# Reviewing a minibinder against a Xanthomonadales thioesterase

This site on a thioesterase from Xanthomonadales poses a problem of mixed chemistry. A helix bearing both acidic and greasy side chains leads into a loop where proline and aromatic residues sit beside more acids. A binder has to cover the nonpolar surface without stranding polar groups that would otherwise face water. All structures and binding outcomes here are computational predictions, and none has been measured.

The target sequence is: MTTEEGATKRPRKTREKEATAAPAEVVPRSQEGTTPLFVAELDARWRDLDAFNHVNNATYLTYLEEARLQWLSHVPGPWFDEHAMPVLAASQLNYRLPIAWPARLSVMLSCERLGNSSITLAHRIVDADEPERLYCDGHVVLVWMDPHSGKPVPLPQAIRDSAHTVSPAA

The starting design, a 69-residue minibinder, is: MKTITVTLPDGRTVDIVVDDDYEAKIYEMSKGVAKFLFRRREDGFNDYYLVFVILDKDGDIVIRRNKLN

The two are predicted to dock like this:
């Protein structure tokens, strides 16, 4: 059980190997000290807004989904088949700042943990033109499952190999 | 429109017709071919599909398309 403090304290996890993030200093080190696995560039869309010119909180999940799919589209080897399909098992988001339209966004993914059947992707959503402006951070967990049995299967080697590569230049 | 031809394990071929702006990564499977298709859009949000072209238990060709988003 991680130590749990107030809003300035880092998010905490149960049995994962994540280090607890230092409150005020994590953002700079997290952004600079970790090479992202992938960076997606997205525009906030008019349709994403609530009545107050803020991106709806649920839509942040759509931005994260797009980033993961773009990453998967760059994986060079087979990352799925009839008996091994990725499933989103968990999402954790900290809403740091509202996103107002218009905004160009950089969605950064990093490999935080590799399990036998899973990968934990740390994420950050920043302003593409003002990268110190952090809109959101957290993590998501993908598990590879056999859809016929409903049971986890080993992580495809293509995913393990890709988790060690630097952000795609292409 | 463009045509992507896949060869099945029994030697038969299947043509998949898609819009020209789709890209595909092809992955072979023991009983067929899977494709990850995507179409890039100007706003940075793409359409993504998994397409399976496989043989069923009767030896008939089955095409499944799943939209991921």
């Amino acid at each position: 059980m991680t130590t749990e403090e107030g809003a300035t304290k880092r998010p905490r996890k149960t049995r994962e190997k994540e280090a607890t993030a230092a409150p005020a200093e994590v953002v700079p080190r997290s952004q600079e000290g970790t090479t992202p696995l992938f960076v997606a560039e997205l525009d906030a869309r008019w349709r994403d807004l609530d009545a107050f010119n803020h991106v709806n909180n649920a839509t942040y999940l759509t931005y994260l989904e797009e980033a993961r799919l773009q990453w998967l589209s760059h994986v060079p080897g087979p990352w799925f088949d009839e008996h091994a399909m990725p499933v989103l098992a968990a999402s954790q988001l900290n809403y740091r700042l509202p996103i107002a339209w218009p905004a160009r966004l950089s969605v950064m993914l990093s490999c935080e943990r590799l399990g036998n059947s899973s990968i934990t992707l740390a994420h950050r959503i920043v302003d593409a033109d003002e990268p110190e402006r952090l809109y959101c951070d957290g993590h998501v967990v993908l598990v590879w499952m056999d859809p016929h049995s409903g049971k986890p299967v080993p992580l495809p080697q293509a995913i393990r190999d890709s988790a060690h590569t630097v952000s795609p230049a292409a | 429109m463009k045509t992507i031809t896949v060869t099945l394990p029994d030697g038969r071929t299947v043509d998949i017709v898609v819009d020209d702006d789709y890209e595909a990564k092809i992955y072979e499977m023991s009983k067929g071919v899977a494709k990850f298709l995507f179409r890039r859009r100007e706003d940075g949000f793409n359409d993504y599909y998994l397409v399976f072209v496989i043989l069923d238990k009767d030896g008939d060709i089955v095409i499944r398309r799943n939209k991921l988003n």

The binder meets the target mainly with its third, fourth and fifth strands. Its F45, N46 and Y48 gather around the target's helical E66, while its Y27, A34, F36, L50 and F52 surround the target's loop residue F80. Every mutation is in the binder, and each candidate is made from the running best and compared with it.

## 1. Position 46

N46→Y is predicted to impair binding. The asparagine, on the fifth strand, hydrogen-bonds to target E66 through both backbone and side chain, whereas the tyrosine only grazes it. The binder's M29 also loses target E82. Giving up polar links to the acid is the likely cost, and the starting design remains the running best.

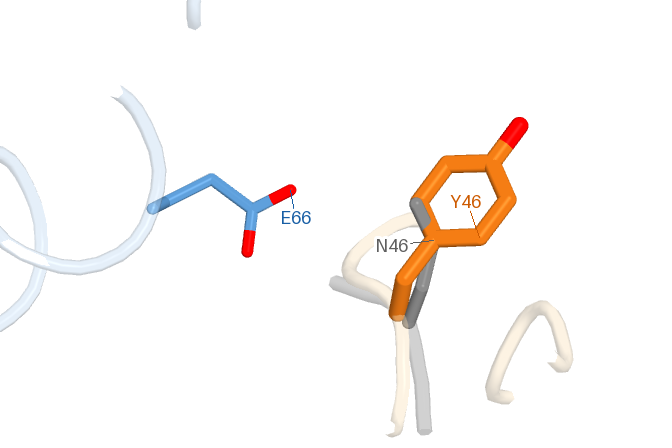
N46→Y beside target E66, with the old binder laid onto the new pose, the old side chain in gray, the new one in orange and target residues in blue. Each close-up shows one of several predicted models, with close polar atoms joined by dashes; only those that persist from model to model count as bonds in the text.

## 2. Positions 27, 35 and 52

With Y27→F, K35→L and F52→N, the candidate is expected to be a stronger binder. On the third strand, F27 gives up the tyrosine's hydrogen bond to target W79 and lies against target P78, W79 and F80, a nonpolar patch suited to a plain ring. L35 loses the lysine's faint touch on target F80, and N52 keeps neither of the phenylalanine's contacts with target F80 and M85. Elsewhere, the binder's S30 gains hydrogen bonds to target E82. This comparison cannot divide the credit, and all three mutations enter the running best.

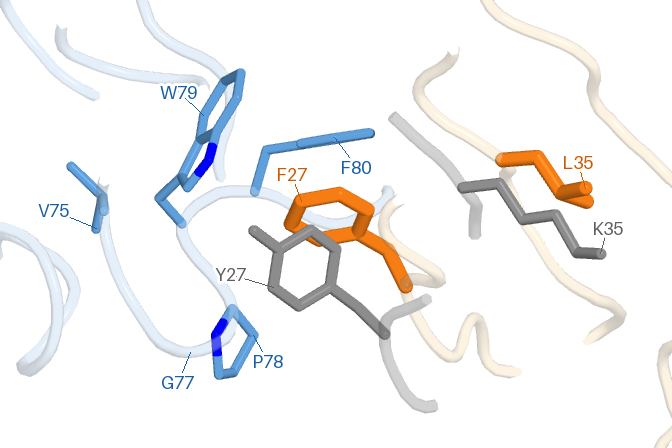
Y27→F and K35→L, shown with target V75, G77, P78, W79 and F80.

## 3. Position 46

N46→H leaves predicted binding about the same. In the running best, N46 bonds to target E66 only through its backbone. Histidine keeps that link, adds side-chain hydrogen bonds to target E66 and Q70, and rests against Q70. However, the binder moves and its K25 comes off target S73, which may offset the additions. The mutation is not kept.

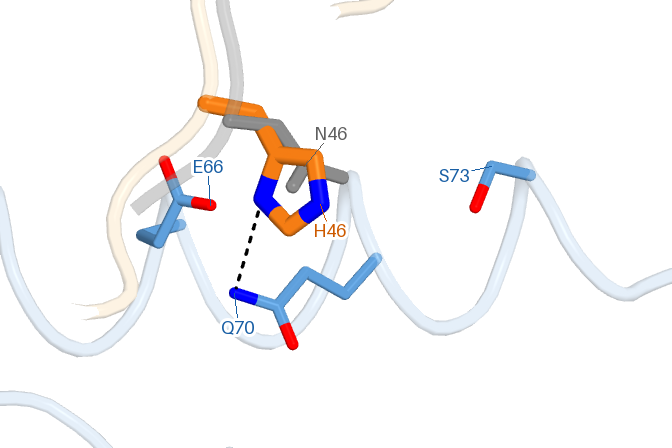
N46→H, shown with target E66, Q70 and S73.

## 4. Positions 25, 27 and 42

Combining K25→P, F27→E and E42→R is expected to reduce affinity sharply. No reliable placement of the binder emerges, so only the old contacts can be read: K25 lay against target S73, F27 covered target P78, W79 and F80, and the loop residue E42 brushed target D43. Proline can disrupt a strand, and glutamate would put charge on a nonpolar patch. Either could account for the result, and the candidate is discarded.

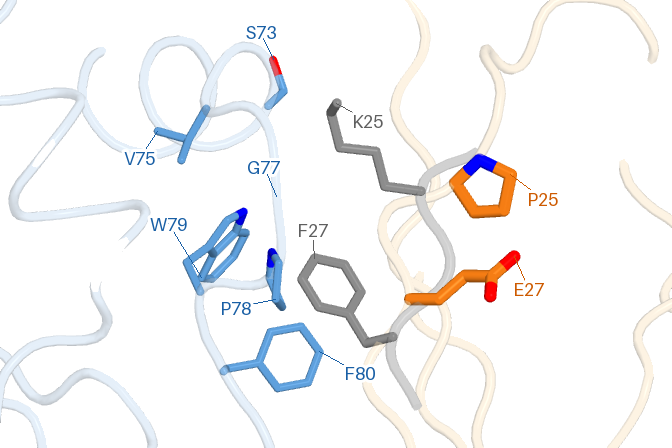
F27→E and K25→P laid onto the earlier design's pose, near target S73, V75 and G77 through F80.

## 5. Position 27

The reversion F27→Y underperforms in silico. Tyrosine keeps the ring contacts, reaches target G77 and restores the hydrogen bond to target W79. Meanwhile the binder's K25 loses target S73, and its S30 loses a backbone bond to target E82. The hydroxyl may seat the strand less well despite finding a partner. This isolated change supports Y27→F as a contributor to candidate 2, and F27 stays.

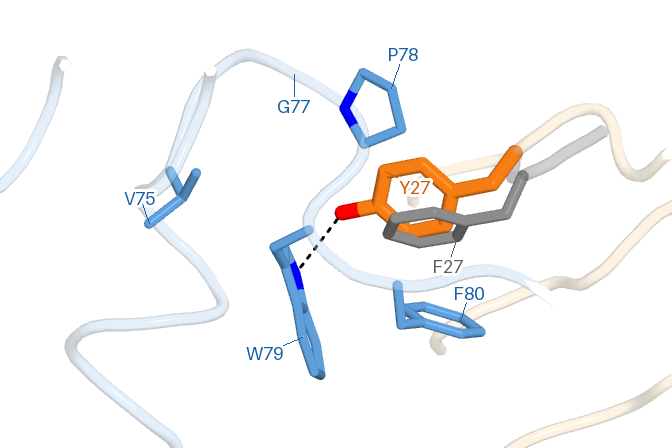
F27→Y, shown with target V75, G77, P78, W79 and F80.

## 6. Positions 34, 45 and 46

A34→I, F45→W and N46→K together give what is expected to be a weaker binder. I34, on the fourth strand, touches target F80 as alanine did. W45 retains the phenylalanine's contacts, adding target T62 and a hydrogen bond to the backbone of target D43. K46 keeps the backbone link to target E66 and reaches target Q70 and S73. These additions do not explain the decline, though the added bulk may be what moves the binder. None is carried forward.

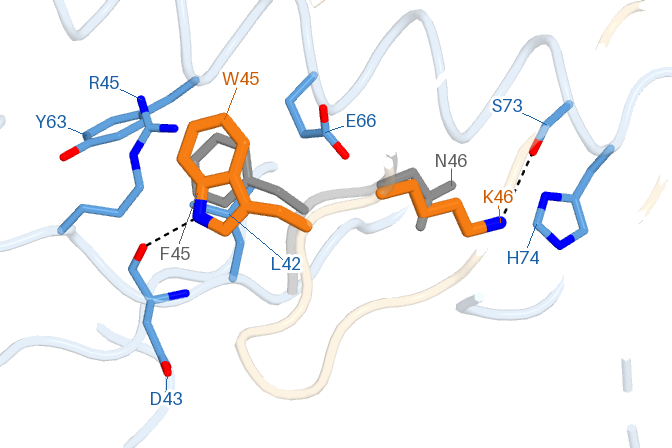
F45→W and N46→K with the old binder laid onto the new pose, among target L42, D43, R45, Y63, E66, S73 and H74.

## 7. Positions 46, 54 and 68

The set N46→H, I54→Y and L68→V is predicted to improve binding. H46 again bonds to target E66 and Q70. Near the binder's C-terminus, V68 meets target L69, a nonpolar contact that the leucine was not holding. Position 54 has no lasting contact before or after. The binder settles slightly differently, with its K25 now bonding to the backbone of target S73. Since histidine alone was neutral, the gain probably depends on the other mutations or on the combination. This becomes the running best.

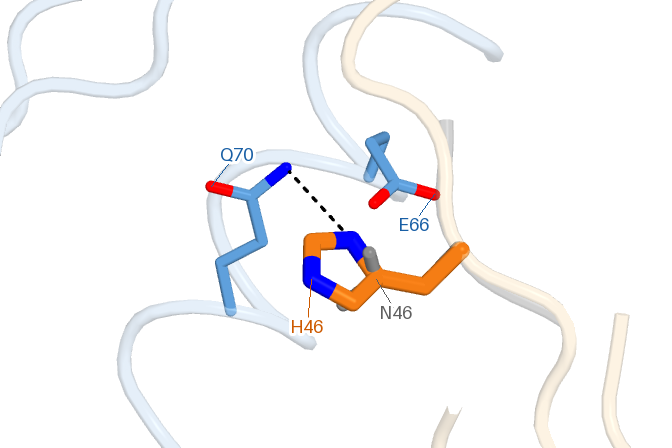
N46→H beside target E66 and Q70, with the old binder laid onto the new pose.

## 8. Position 29

M29→A outperforms the running best in silico. The third-strand methionine lay against target D81 and E82, while alanine touches only D81. As the binder readjusts, its F27 gains target G77 and its F36 gains target L72 and F80, although hydrogen bonds from its K25 to target V75 and from its S30 to target E82 disappear. Removing a long greasy side chain beside two acids plausibly lets the aromatic rings seat better. A29 is carried forward.

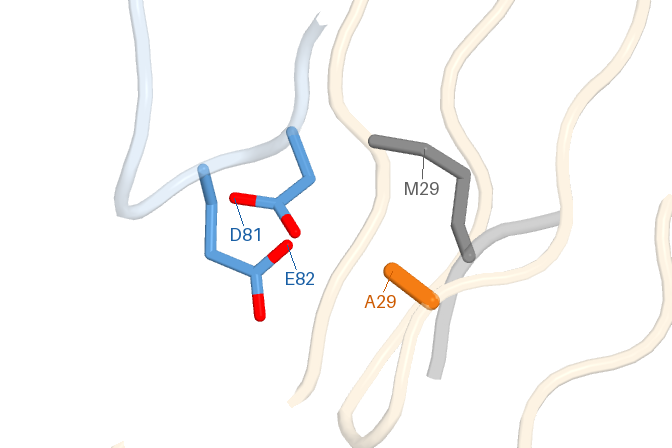
M29→A, shown with target D81 and E82.

## 9. Positions 25, 46 and 52

A candidate carrying K25→R, H46→Y and N52→F is expected to be a much weaker binder. R25 extends its backbone partners from target S73 to V75 and P76, but Y46 loses the side-chain bond to target E66. In the running best, N52 now lies along target F80, D81 and E82 and bonds to the E82 backbone, a bond that phenylalanine cannot make. The binder's L50 also loses target W79 and P86. The missing polar links are plausible causes, and the running best stands.

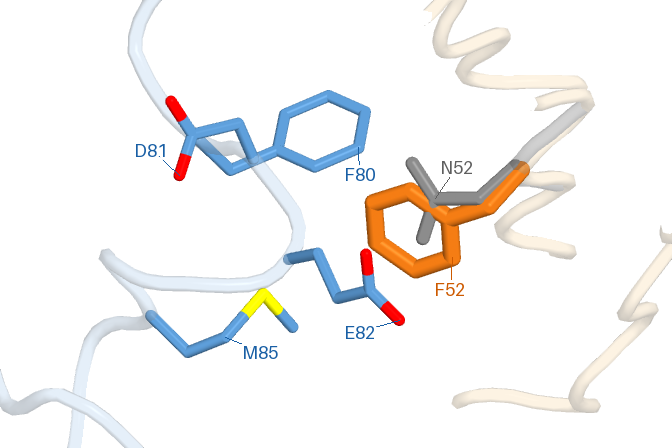
N52→F near target F80, D81, E82 and M85, with the old binder laid onto the new pose.

## 10. Positions 25, 45 and 54

K25→R, F45→Y and Y54→F make little difference to expected affinity. R25 keeps the bond to the backbone of target S73. Y45 holds the same patch as phenylalanine and adds a bond to the backbone of target D43. F54 touches target E82, as Y54 now does. Arginine's tolerance here suggests that positions 46 and 52 mattered more in candidate 9. The running best is unchanged.

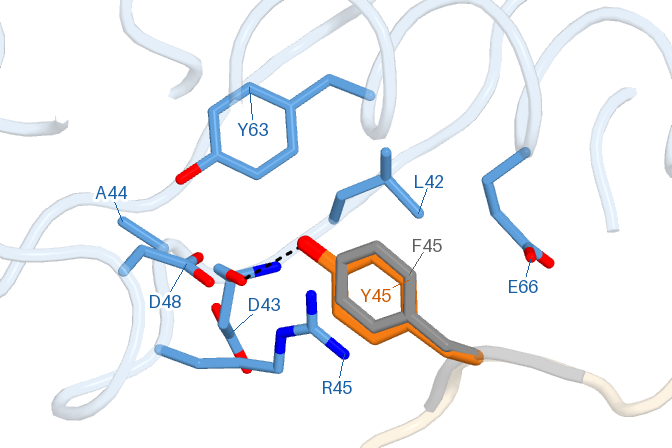
F45→Y, shown with target L42, D43, A44, R45, D48, Y63 and E66.

## 11. Positions 15, 24 and 34

D15→A, A24→I and A34→V are predicted to impair binding severely. Positions 15 and 24, in a loop and the third strand, make no sustained target contact in either form. V34 still touches target F80, yet the binder adopts a different pose. Crowding at F80 or a change within the binder's fold could be responsible, but the contacts do not say which. The candidate is dropped.

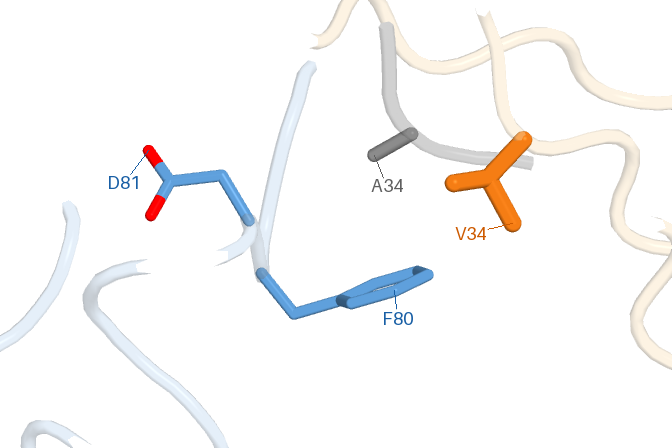
A34→V, shown with target F80 and D81.

## 12. Positions 34, 65 and 68

With A34→L, R65→I and V68→T, the design underperforms by a wide margin in silico. L34 reaches beyond target F80 to D81. I65, on the sixth strand, loses the arginine's glancing contact with target E4 and G6, and T68 leaves target L69 for T3. The binder's D43–G44 loop gains backbone bonds, but its D43 loses a salt bridge to target R45, its K25 loses the bond to target S73, and its F36 leaves target F80. Leucine may displace that ring, though its effect is not isolated. Nothing is kept.

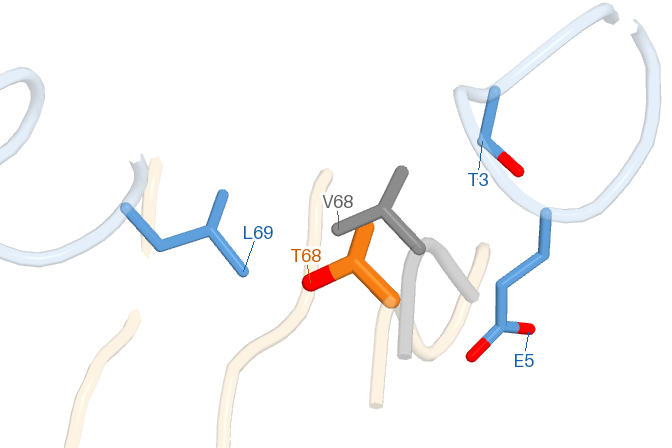
V68→T, shown with target T3, E5 and L69.

## 13. Position 52

On its own, N52→H is expected to reduce affinity greatly. Histidine touches target F80, D81 and M85 but loses the asparagine's bond to the backbone of target E82. The binder moves, forming the same loop bonds as candidate 12 while losing its salt bridge to target R45, its bond to target S73 and its contact with target P86. Polarity alone seems insufficient here, and the compact amide probably supplies the geometry needed. N52 stays.

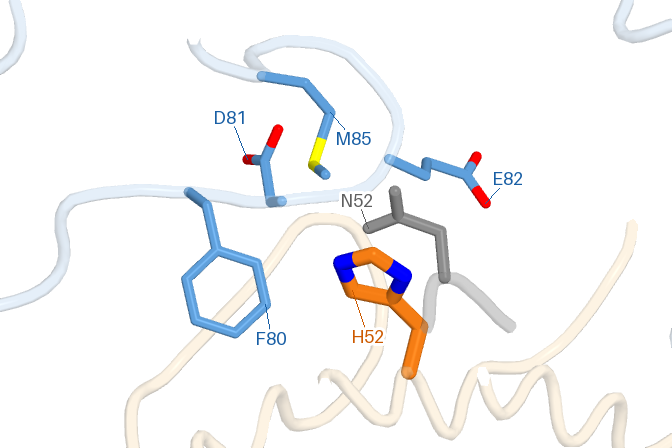
N52→H, shown with target F80, D81, E82 and M85.

## 14. Positions 15, 17 and 68

Predicted binding holds roughly level with D15→K, V17→N and V68→P. Loop positions 15 and 17 stay clear of the target, and proline preserves the nonpolar contact with target L69. The binder's N66 gains target M85 and its N69 bonds to target R68, while its F36 loses target L72. These changes may balance, and the running best is retained.

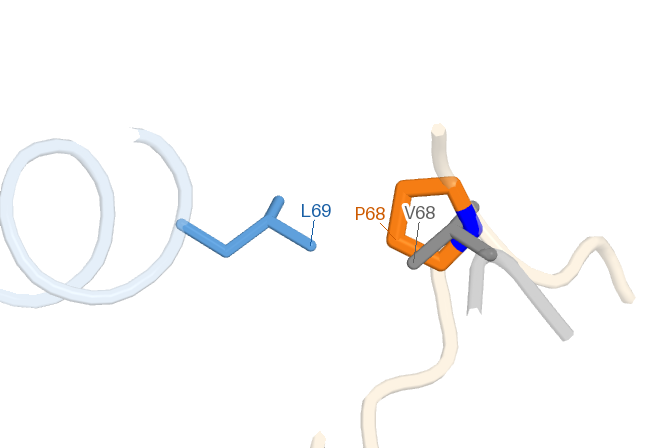
V68→P, shown with target L69.

## 15. Position 38

F38→K neither outperforms nor underperforms in silico. Both side chains rest against target S73 from the fourth strand, so the lysine's hydrocarbon stem can apparently stand in for the ring. The binder's K25 gains a bond to the backbone of target V75, while its F36 loses target L72. The mutation is not adopted.

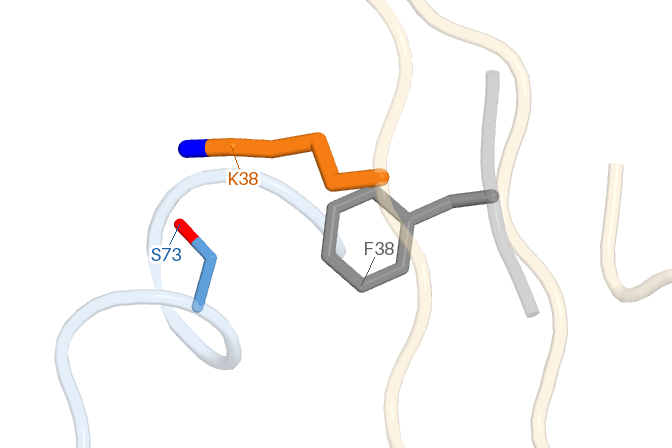
F38→K, shown with target S73.

## 16. Positions 16, 17 and 36

I16→H, V17→N and F36→I are together predicted to impair binding. Neither loop position holds the target before or after. F36 spans target L72, S73, W79 and F80, whereas isoleucine reaches only W79 and F80. The binder's F38 also loses target S73, and its Y48 loses target E66. The broad ring probably bridges helix and loop better, although the loop mutations could contribute. The candidate is set aside.

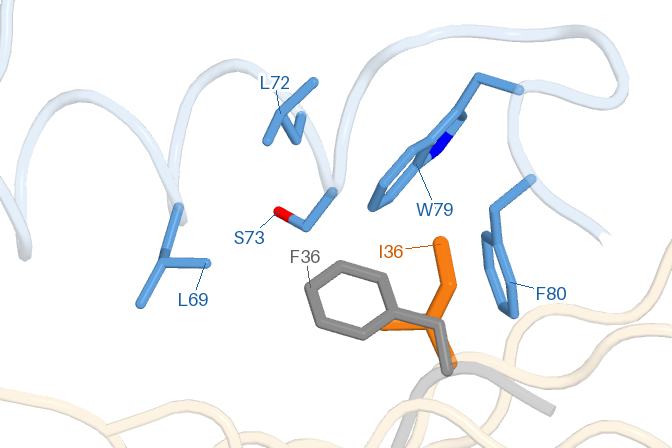
F36→I, shown with target L69, L72, S73, W79 and F80.

## What this target wants from a binder

The overall best is candidate 8, which carries Y27→F, M29→A, K35→L, N46→H, F52→N, I54→Y and L68→V. Its interface is modelled with confidence, and it is expected to be a much stronger binder than the starting design.

Its sequence is: MKTITVTLPDGRTVDIVVDDDYEAKIFEASKGVALFLFRRREDGFHDYYLVNVYLDKDGDIVIRRNKVN

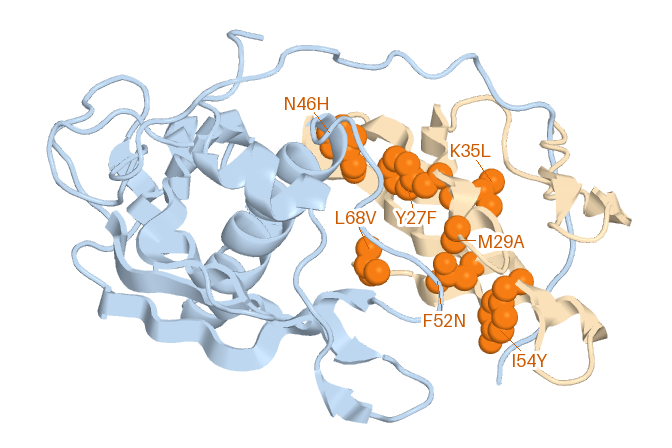
The whole final complex, with the target in pale blue, the binder in pale orange and the side chains that differ from the start as orange spheres.

The predictions favor nonpolar cover for the target's P78–W79–F80 loop, supplied by the binder's F27, F36 and L50. Small residues nearby appear to help. Alanine beats methionine at binder position 29, and every candidate that enlarges A34 fares worse, though always alongside other mutations.

Along the target's helix, the modelled interface uses an aromatic ring at binder position 45 against target L42, R45 and Y63, with the binder's H46 and Y48 bonding to target E66. At the edges, the binder's N52 bonds to the backbone of target E82, its K25 to the backbone of target S73, and its D43 pairs with target R45. There appears to be latitude for lysine at binder position 38, arginine at 25 and proline in place of valine at 68.

The predictions argue most directly against tyrosine at binder positions 27 and 46 and histidine at 52. Combined mutations also give reason to avoid proline at 25, charge at 27, a return to phenylalanine at 52 and loss of the ring at 36. An added hydrogen bond or a larger side chain does not reliably improve predicted binding here, so each is best judged by what happens to the rest of the interface.